# A nanobody on phosphopantetheine adenylyltransferase: interface notes

The target is phosphopantetheine adenylyltransferase from Spirochaetia, possibly one domain of it.

Target sequence: MIVRERTAMLPGSFDPPTNGHIDIIERSAKLYEKLYVVVADNVQKQCLFTPDERMEMLRQILKNNHNIEVVSYRGLVVDFARQHNVGVMVRGVRALVDFGYEFELAMTNKQLNPDLEILFMPTSPKYFQLRSSAIKEMAAYGADISPMVPPLVVQLMRNRIKLLTL

Starting nanobody, the first template: QVQLVESGGGLVQAGGSLRLSCAASGFISDYAVLHWYRQAPGKEREWVAAITRSNGSTHYADSVKGRFTISRDNAKNTVYLQMNSLKPEDTAVYYCNVVDILDVDDYKFYWGQGTQVTVSS

Predicted starting complex, target first:
């Protein structure tokens, strides 16, 4: 029997997935019986990859993690938690300066779903500087992004940037 | 770039009613959550109510349930707080807050300047 406190979620855009994302996902999966990796499908946000493309990347990268379920969700992530009986949302925190912001985010989600616990996981120092926006910019200039993203993502980024020429 | 302007505050006798409005300028996504907060003199700011822009789901602090009603008009980018059966302890500056959850990695937070509500006994 899986109780809701043993089921966690980790929402994100994952556009693209980064080595920093994978680090916190895999560390979270070790703490819970089930982890949902929730790809945001919010239509008004422009993304480089479709939700289906982002899900497929994550599924391939995480294929050896048998307690992870990769899904997409359109809407508020706290509603996903209610619908799937998720007890914990994990947020990665990169720096102390982000904590005030992360606290306000957690308060908003707690007000909407009081039964959901929000836990913060510090990012590994190795991945402190990784942001998807910076990686997109570097790729557009032809910089080597291979230290920052899984190998699968390197080629997919190169192909997508080439298609968006002009 | 989102600006929030509250209105409708004032002086009212205990037992009376007021209706607060908060008009937003600029872009607010369908994934925004609209809040009212309040802060009494010498006290910490406290959450009062929330409404989701997408489906109109409402949430209230226990201290105001049954007396206050939050609503929204998405076409006008406006949120309302109908306050009935007002008590002296409802005296506070009331703040509008918008949290735009469009980007799950980077929520946007906007605050209004506040409107004074004073309830006399």
């Amino acid at each position: 029997m899986i109780v809701r406190e043993r089921t966690a979620m980790l929402p994100g855009s994952f556009d693209p997935p980064t080595n920093g994302h994978i680090d916190i996902i895999e560390r979270s999966a070790k703490l819970y019986e089930k982890l949902y990796v929730v790809v945001a499908d919010n239509v008004q946000k422009q993304c480089l990859f479709t939700p289906d493309e982002r899900m497929e990347m994550l599924r391939q990268i995480l294929k050896n993690n048998h307690n992870i379920e990769v899904v997409s969700y359109r809407g508020l992530v706290v509603d996903f938690a209610r619908q799937h009986n998720v007890g914990v949302m994990v947020r990665g925190v990169r720096a102390l300066v982000d904590f005030g912001y992360e606290f306000e985010l957690a308060m908003t989600n707690k007000q909407l779903n009081p039964d959901l616990e929000i836990l913060f996981m510090p990012t590994s120092p190795k991945y402190f500087q990784l942001r998807s926006s910076a990686i997109k910019e570097m790729a557009a200039y032809g910089a080597d992004i291979s230290p920052m993203v899984p190998p699968l993502v390197v080629q997919l980024m190169r192909n997508r940037i080439k298609l968006l020429t002009l | 770039q989102v600006q929030l302007v509250e209105s409708g505050g004032g002086l009212v006798q205990a037992g009376g009613s007021l209706r607060l409005s908060c008009a937003a300028s600029g872009f607010i996504s369908d994934y925004a959550v609209l809040h009212w907060y309040r802060q009494a003199p010498g006290k910490e700011r406290e959450w009062v109510a929330a409404i989701t822009r997408s489906n109109g789901s409402t949430h209230y602090a226990d201290s105001v349930k049954g007396r206050f009603t939050i609503s929204r008009d998405n076409a006008k980018n406006t949120v309302y707080l109908q306050m009935n059966s007002l008590k002296p302890e409802d005296t506070a500056v009331y703040y509008c807050n918008v949290v735009d959850i469009l980007d799950v990695d980077d929520y946007k937070f906007y605050w209004g300047q506040g409107t004074q509500v004073t309830v006399s006994s």

Every structure and every effect on binding described here was computed from modelled interfaces; none was measured by experiment. Residues are numbered sequentially along each chain.

## CDR1 and CDR2 at the 75–79 region

The first candidate carries Y31N in CDR1. In the template, the binder's Y31 packs against the target's N42 and G75, and its side chain hydrogen-bonds to the backbone of V43. The swap is predicted to strengthen binding, so N31 is carried forward. N31 now rests on G75 and L76, while the binder's V33 gains contacts with L76 and T108. The smaller side chain may let its neighbours settle closer, though the contacts don't prove it.

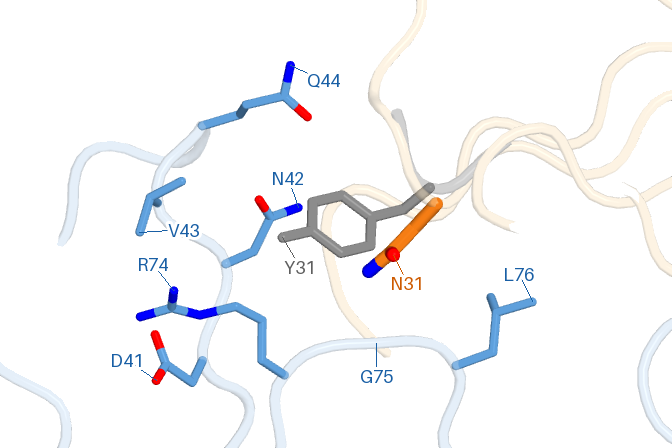
Close-up of Y31N, with the old side chain gray, the new one orange and target residues including N42, V43, G75 and L76 blue. Each close-up shows one of several predicted models, with close polar atoms joined by dashes; the description keeps to bonds found in a majority of the models.

N55D is a swap in CDR2, where the binder's N55 only grazes the target's D79. Predicted binding stays about the same, and the template keeps N55. The new D55 places a negative charge near D79, also negative. That should be mildly unfavorable, but the contact is probably too slight for it to matter.

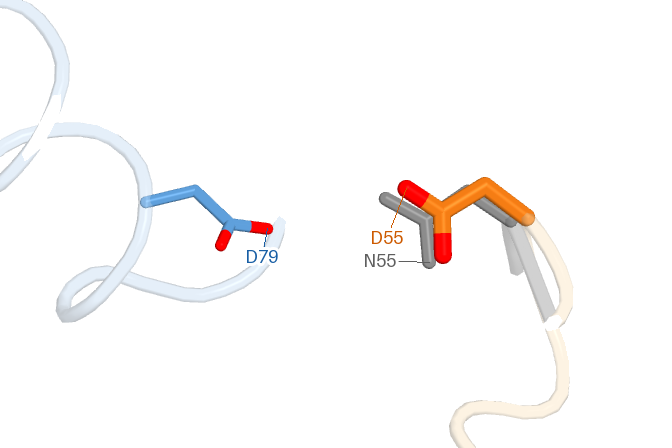
Close-up of N55D beside target residue D79.

## The CDR3 loop, from K45 to Y101

The next candidate joins two CDR3 swaps, D103I + Y107G. D103 forms a salt bridge with the target's K45, hydrogen-bonds to S13 and lies against A40. Y107 packs on Y101 and L105 and hydrogen-bonds to E102. The pair is far less likely to bind, by the model, and is dropped. Neither new side chain can be placed with confidence. Isoleucine cannot pair with K45's charge and glycine has no side chain to offer, but the two losses can't be told apart here.

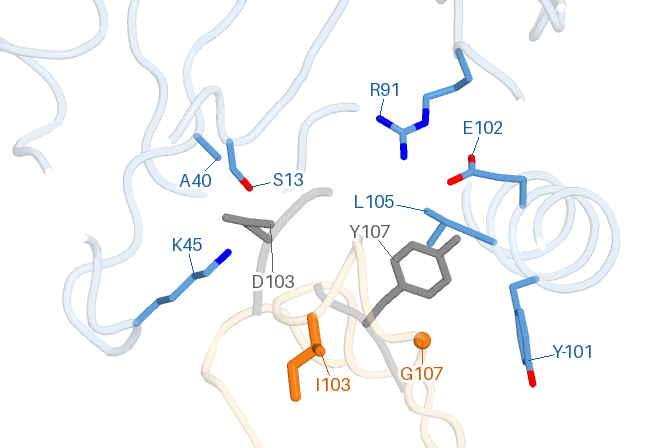
Close-up of D103I + Y107G, the variant laid onto the earlier design's pose, with target residues including S13, K45, Y101 and E102.

L102E changes a CDR3 leucine that packs on the target's Q44 and K45 while its backbone hydrogen-bonds to N42. This candidate is predicted to weaken binding, and L102 stays. E102 keeps the backbone bond but loses the packing on both residues. A charged side chain probably makes a poor substitute for leucine's greasy surface, even with a lysine nearby.

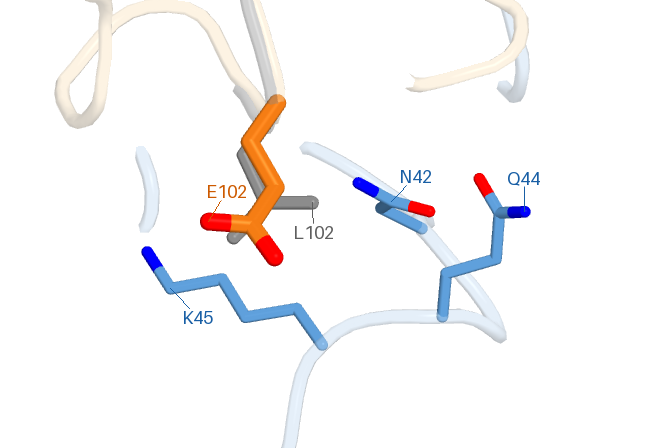
Close-up of L102E, with target residues N42, Q44 and K45.

## CDR1 beside the helix, and CDR3 beside R91

N31S + H35S alters two CDR1 positions. N31 packs on the target's G75 and L76; H35 packs on T108 and hydrogen-bonds to Q111. By the model, the pair is less likely to bind than the template, which is kept. S31 has only a slight contact with L76, and S35 has no steady contact at all. Shorter side chains plausibly reach less of the target, but the pair doesn't show which swap costs more.

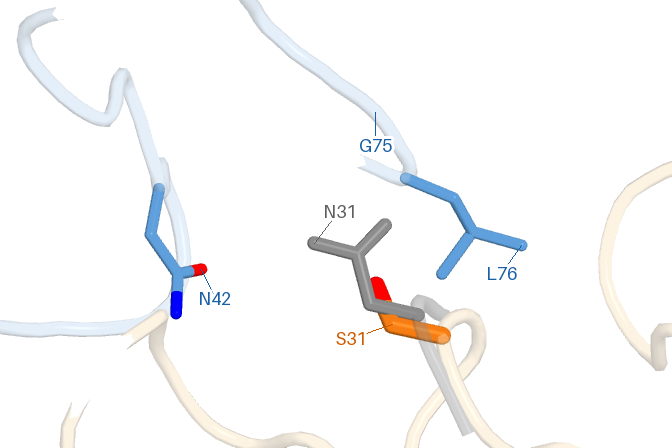
Close-up of the N31S swap in this pair, with target residues N42, G75 and L76.

D105K reverses a charge in CDR3. The binder's D105 forms a salt bridge with the target's R91, packs on G12 and S13, and bonds through its side chain to S13's backbone. The swap is predicted to weaken binding greatly, so D105 remains. K105 sits near R91, positive against positive, and repulsion is the likely reason.

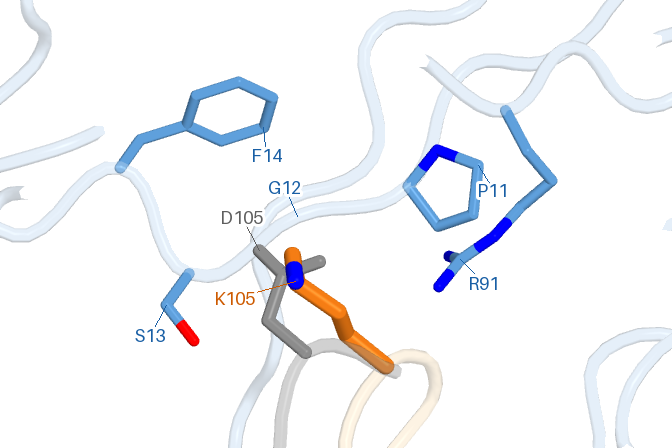
Close-up of D105K, with target residues including G12, S13 and R91.

F27P + D105R pairs a CDR1 swap with one in CDR3. F27 packs on the target's Q44, and D105 holds the S13 and R91 contacts just described. Predicted binding falls sharply, and neither swap is kept. R105 finds a salt bridge with E102 and a hydrogen bond to G92's backbone, yet lies close to both R91 and R94. P27 has no steady contact. Like charges probably hurt again, though the loss of F27 may contribute.

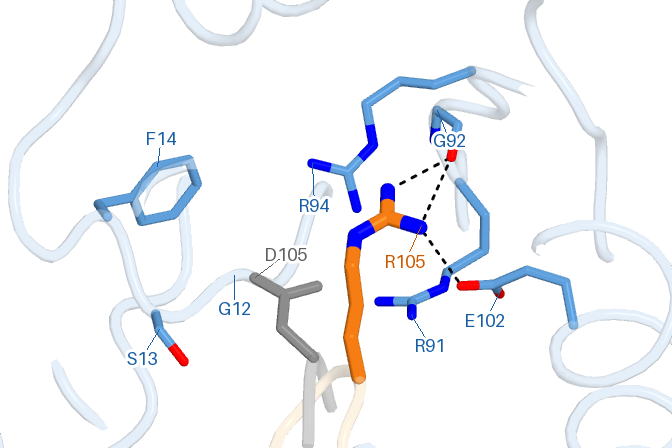
Close-up of the D105R swap in this pair, with target residues including S13, R91, R94 and E102.

S29N + L102P touches CDR1 and CDR3. S29 makes only slight contact with the target's N42 and Q44; L102 packs on Q44 and K45, with its backbone bonded to N42. The model rates this candidate far less likely to bind, and the template stands. N29 does no more than S29 did. P102 keeps the backbone bond but not the packing, and the binder's D103, V104 and D105 each lose a contact. Proline's stiff, smaller ring may be a poor fit in this loop, though the swaps aren't separated.

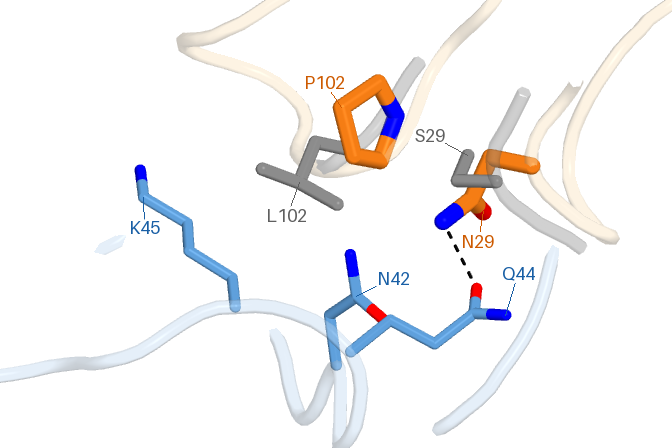
Close-up of L102P + S29N, with target residues N42, Q44 and K45.

## CDR3 side chains at 103 and 107

D103Y + Y107I returns to two positions already seen: D103, which touches the target's S13, A40 and K45, and Y107, which touches Y101, E102 and L105. Binding is predicted to be much weaker, and both original residues stay. Once more the model finds no reliable placement for either new side chain. Tyrosine lacks the negative charge that pairs with K45, and isoleucine can't hydrogen-bond to E102; either loss could be to blame.

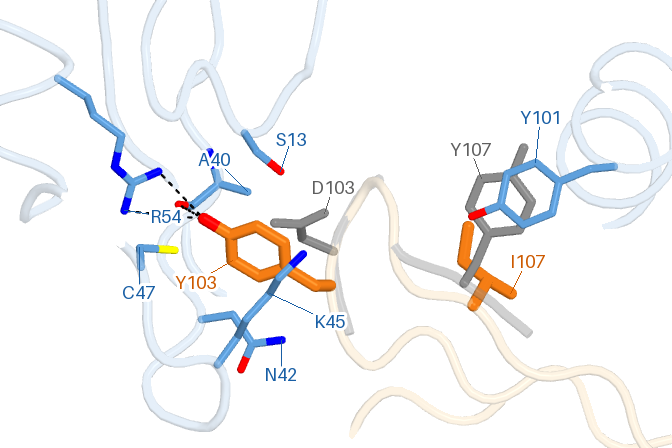
Close-up of D103Y + Y107I, with target residues including S13, A40, K45 and Y101.

Y107M tests position 107 alone, replacing the tyrosine that packs on the target's Y101 and L105 and hydrogen-bonds to E102. The candidate is less likely to bind, by the model, and Y107 stays. M107 still packs on Y101 and L105, adds E104 and gains a backbone bond to Y101. What it lacks is the aromatic ring and the hydrogen bond to E102, which may be why packing alone falls short.

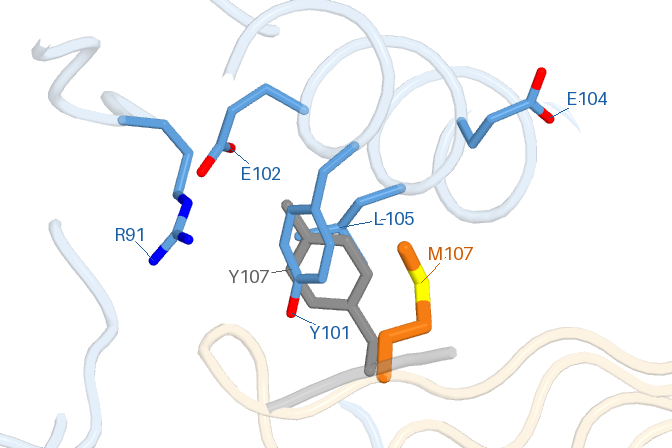
Close-up of Y107M, with target residues including Y101, E102, E104 and L105.

## CDR1 and CDR3 along the central helix

H35S takes on the CDR1 histidine that packs on the target's T108 and hydrogen-bonds to Q111. Alone, this swap is predicted to strengthen binding, and S35 joins the template. S35 has no steady contact with the target, so the contacts don't explain the gain. The result does suggest that, in the earlier N31S + H35S pair, N31S was the costly half.

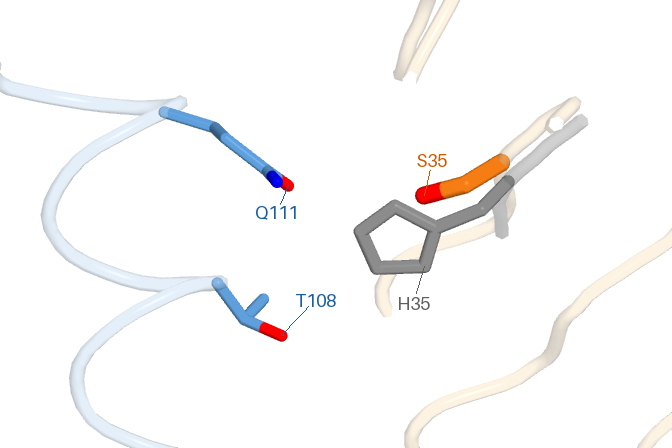
Close-up of H35S, with target residues T108 and Q111.

N31Y + L102E combines CDR1 and CDR3. N31 packs on the target's G75 and L76, and L102 on Q44 and K45, with a backbone bond to N42. The model predicts a large loss of binding, so neither swap is kept. Y31 reaches N42 and G75, and E102 packs on V43 and Q44, but the binder's D30 loses its contacts with Q44. L102E also weakened predicted binding alone, so replacing leucine is a likely part of the trouble.

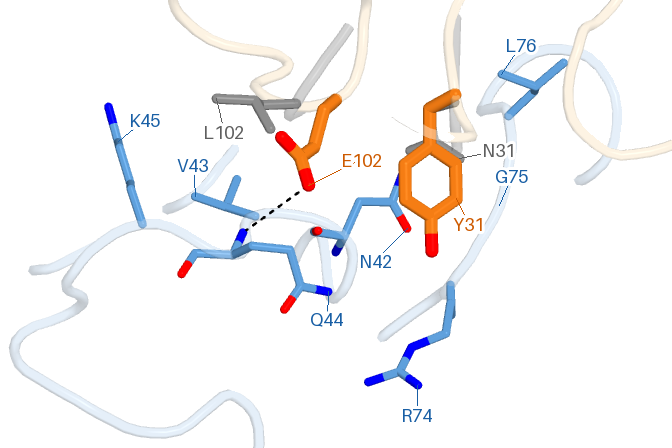
Close-up of N31Y + L102E, with target residues including N42, Q44, K45 and G75.

N55D is tried again, now with S35 in the template; N55 still only skims the target's D79. The prediction again shows no clear change, and N55 stays. D55 sits near a like charge as before, apparently at little cost in either setting.

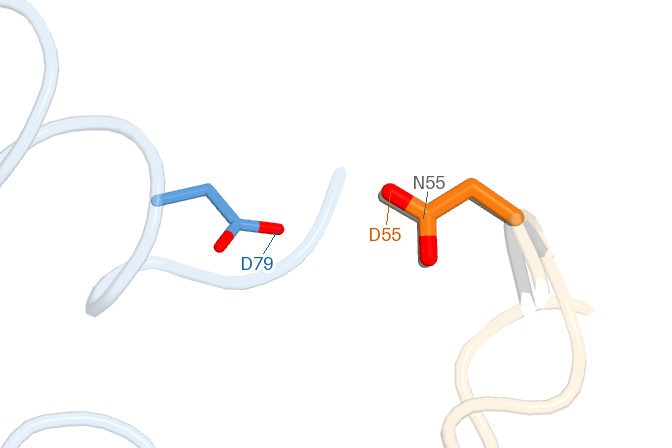
Close-up of N55D in the updated template, with target residue D79.

I101S replaces a CDR3 isoleucine that packs on the target's L105. Predicted binding drops a long way, and I101 is retained. S101 comes only faintly near N42 and L76, and the binder's D103 loses its contacts with S13 and A40. A small polar side chain probably can't replace isoleucine's greasy bulk.

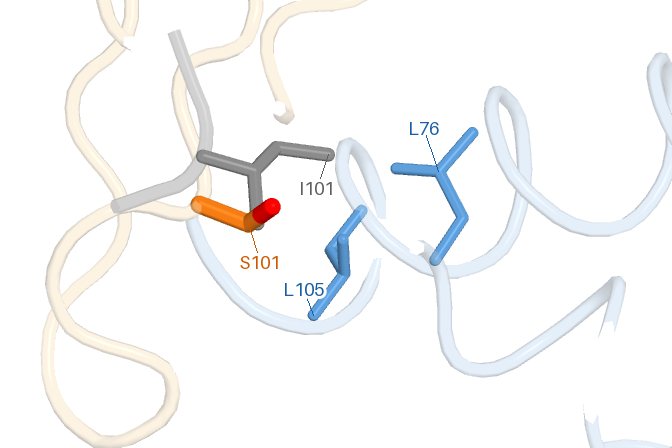
Close-up of I101S, with target residues L76 and L105.

## CDR1 at the 74–76 loop, with CDR3

N31Y + D100N pairs the CDR1 position that packs on the target's G75 and L76 with a CDR3 aspartate that has no steady contact. The candidate is more likely to bind, by the model, and both swaps enter the template. Y31 packs on N42, R74 and G75, while N100 still touches nothing steadily. Tyrosine's larger ring offers more surface, which may help, but the share owed to D100N is unknown.

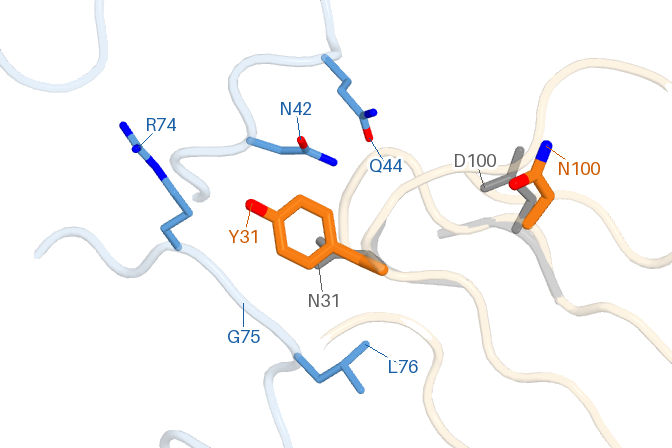
Close-up of N31Y + D100N, with target residues including N42, R74, G75 and L76.

Y31H + L102P changes that tyrosine, now on N42, R74 and G75, together with the leucine on Q44 and K45. Binding is predicted to be far weaker, and the template is unchanged. H31 keeps only G75, and P102 keeps its backbone bond to N42 but loses its packing. Less contact surface at both positions is a fair guess at the cause; the pair can't divide it.

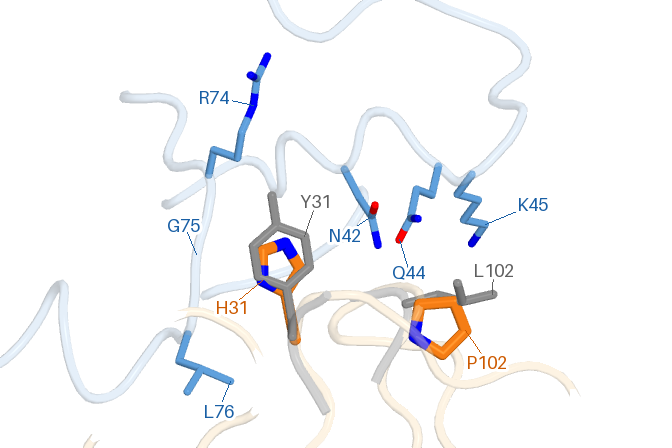
Close-up of Y31H + L102P, with target residues including N42, Q44, K45, R74 and G75.

D105Y replaces the CDR3 aspartate that forms the salt bridge with R91, hydrogen-bonds to S13 and packs on G12. The swap is predicted to weaken binding, and D105 stays. Y105 packs on R91 but loses its contacts with G12 and S13. An uncharged ring likely can't make up for the lost charge pairing.

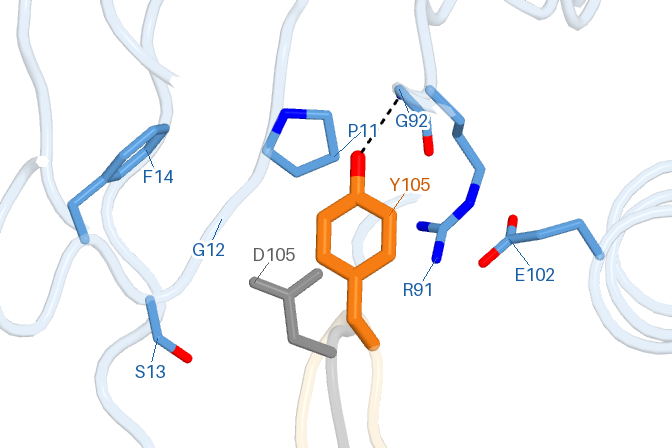
Close-up of D105Y, with target residues including G12, S13, R91 and E102.

The overall best is therefore the N31Y + D100N candidate, predicted to bind far better than the starting nanobody. Position 31 has gone from tyrosine to asparagine and back, so the net changes are H35S and D100N.

Best design: QVQLVESGGGLVQAGGSLRLSCAASGFISDYAVLSWYRQAPGKEREWVAAITRSNGSTHYADSVKGRFTISRDNAKNTVYLQMNSLKPEDTAVYYCNVVNILDVDDYKFYWGQGTQVTVSS

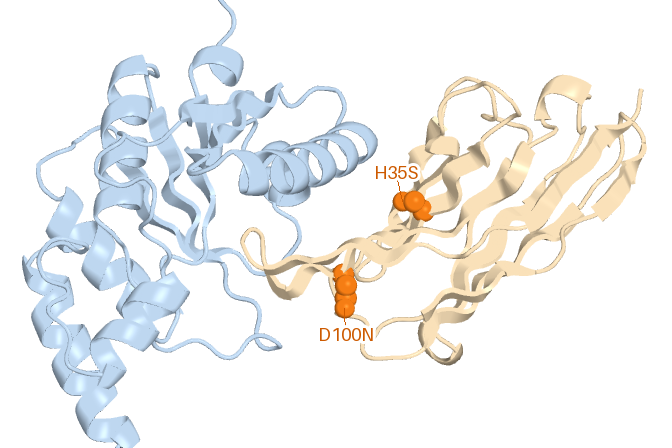
The whole final complex, target pale blue and binder pale orange, with side chains that differ from the start as orange spheres.

## What this target wants from a binder

The predictions favor a CDR3 that matches charge with charge. Aspartate at 105 suits R91 and S13: lysine and tyrosine there each did worse alone, and arginine did worse in a pair. Aspartate at 103 suits K45, though its replacements were tried only alongside changes at 107.

Between these charges, the predictions favor greasy side chains: leucine at 102, over Q44 and K45, and isoleucine at 101. Glutamate at 102 and serine at 101 each lost ground alone; proline at 102 was tried only in pairs. At 107, tyrosine, with both a ring and a hydrogen bond to E102, is favored over methionine.

In CDR1, position 31 depends on its surroundings. Asparagine beat tyrosine in the starting design, yet tyrosine returned to advantage alongside D100N. Serine looks too small there. Serine at 35 is favored over histidine for reasons the contacts don't show, and position 55 tolerates either asparagine or aspartate.

The things to avoid are positive charge near R91, and trading away the greasy or aromatic side chains of CDR3 for small or charged ones.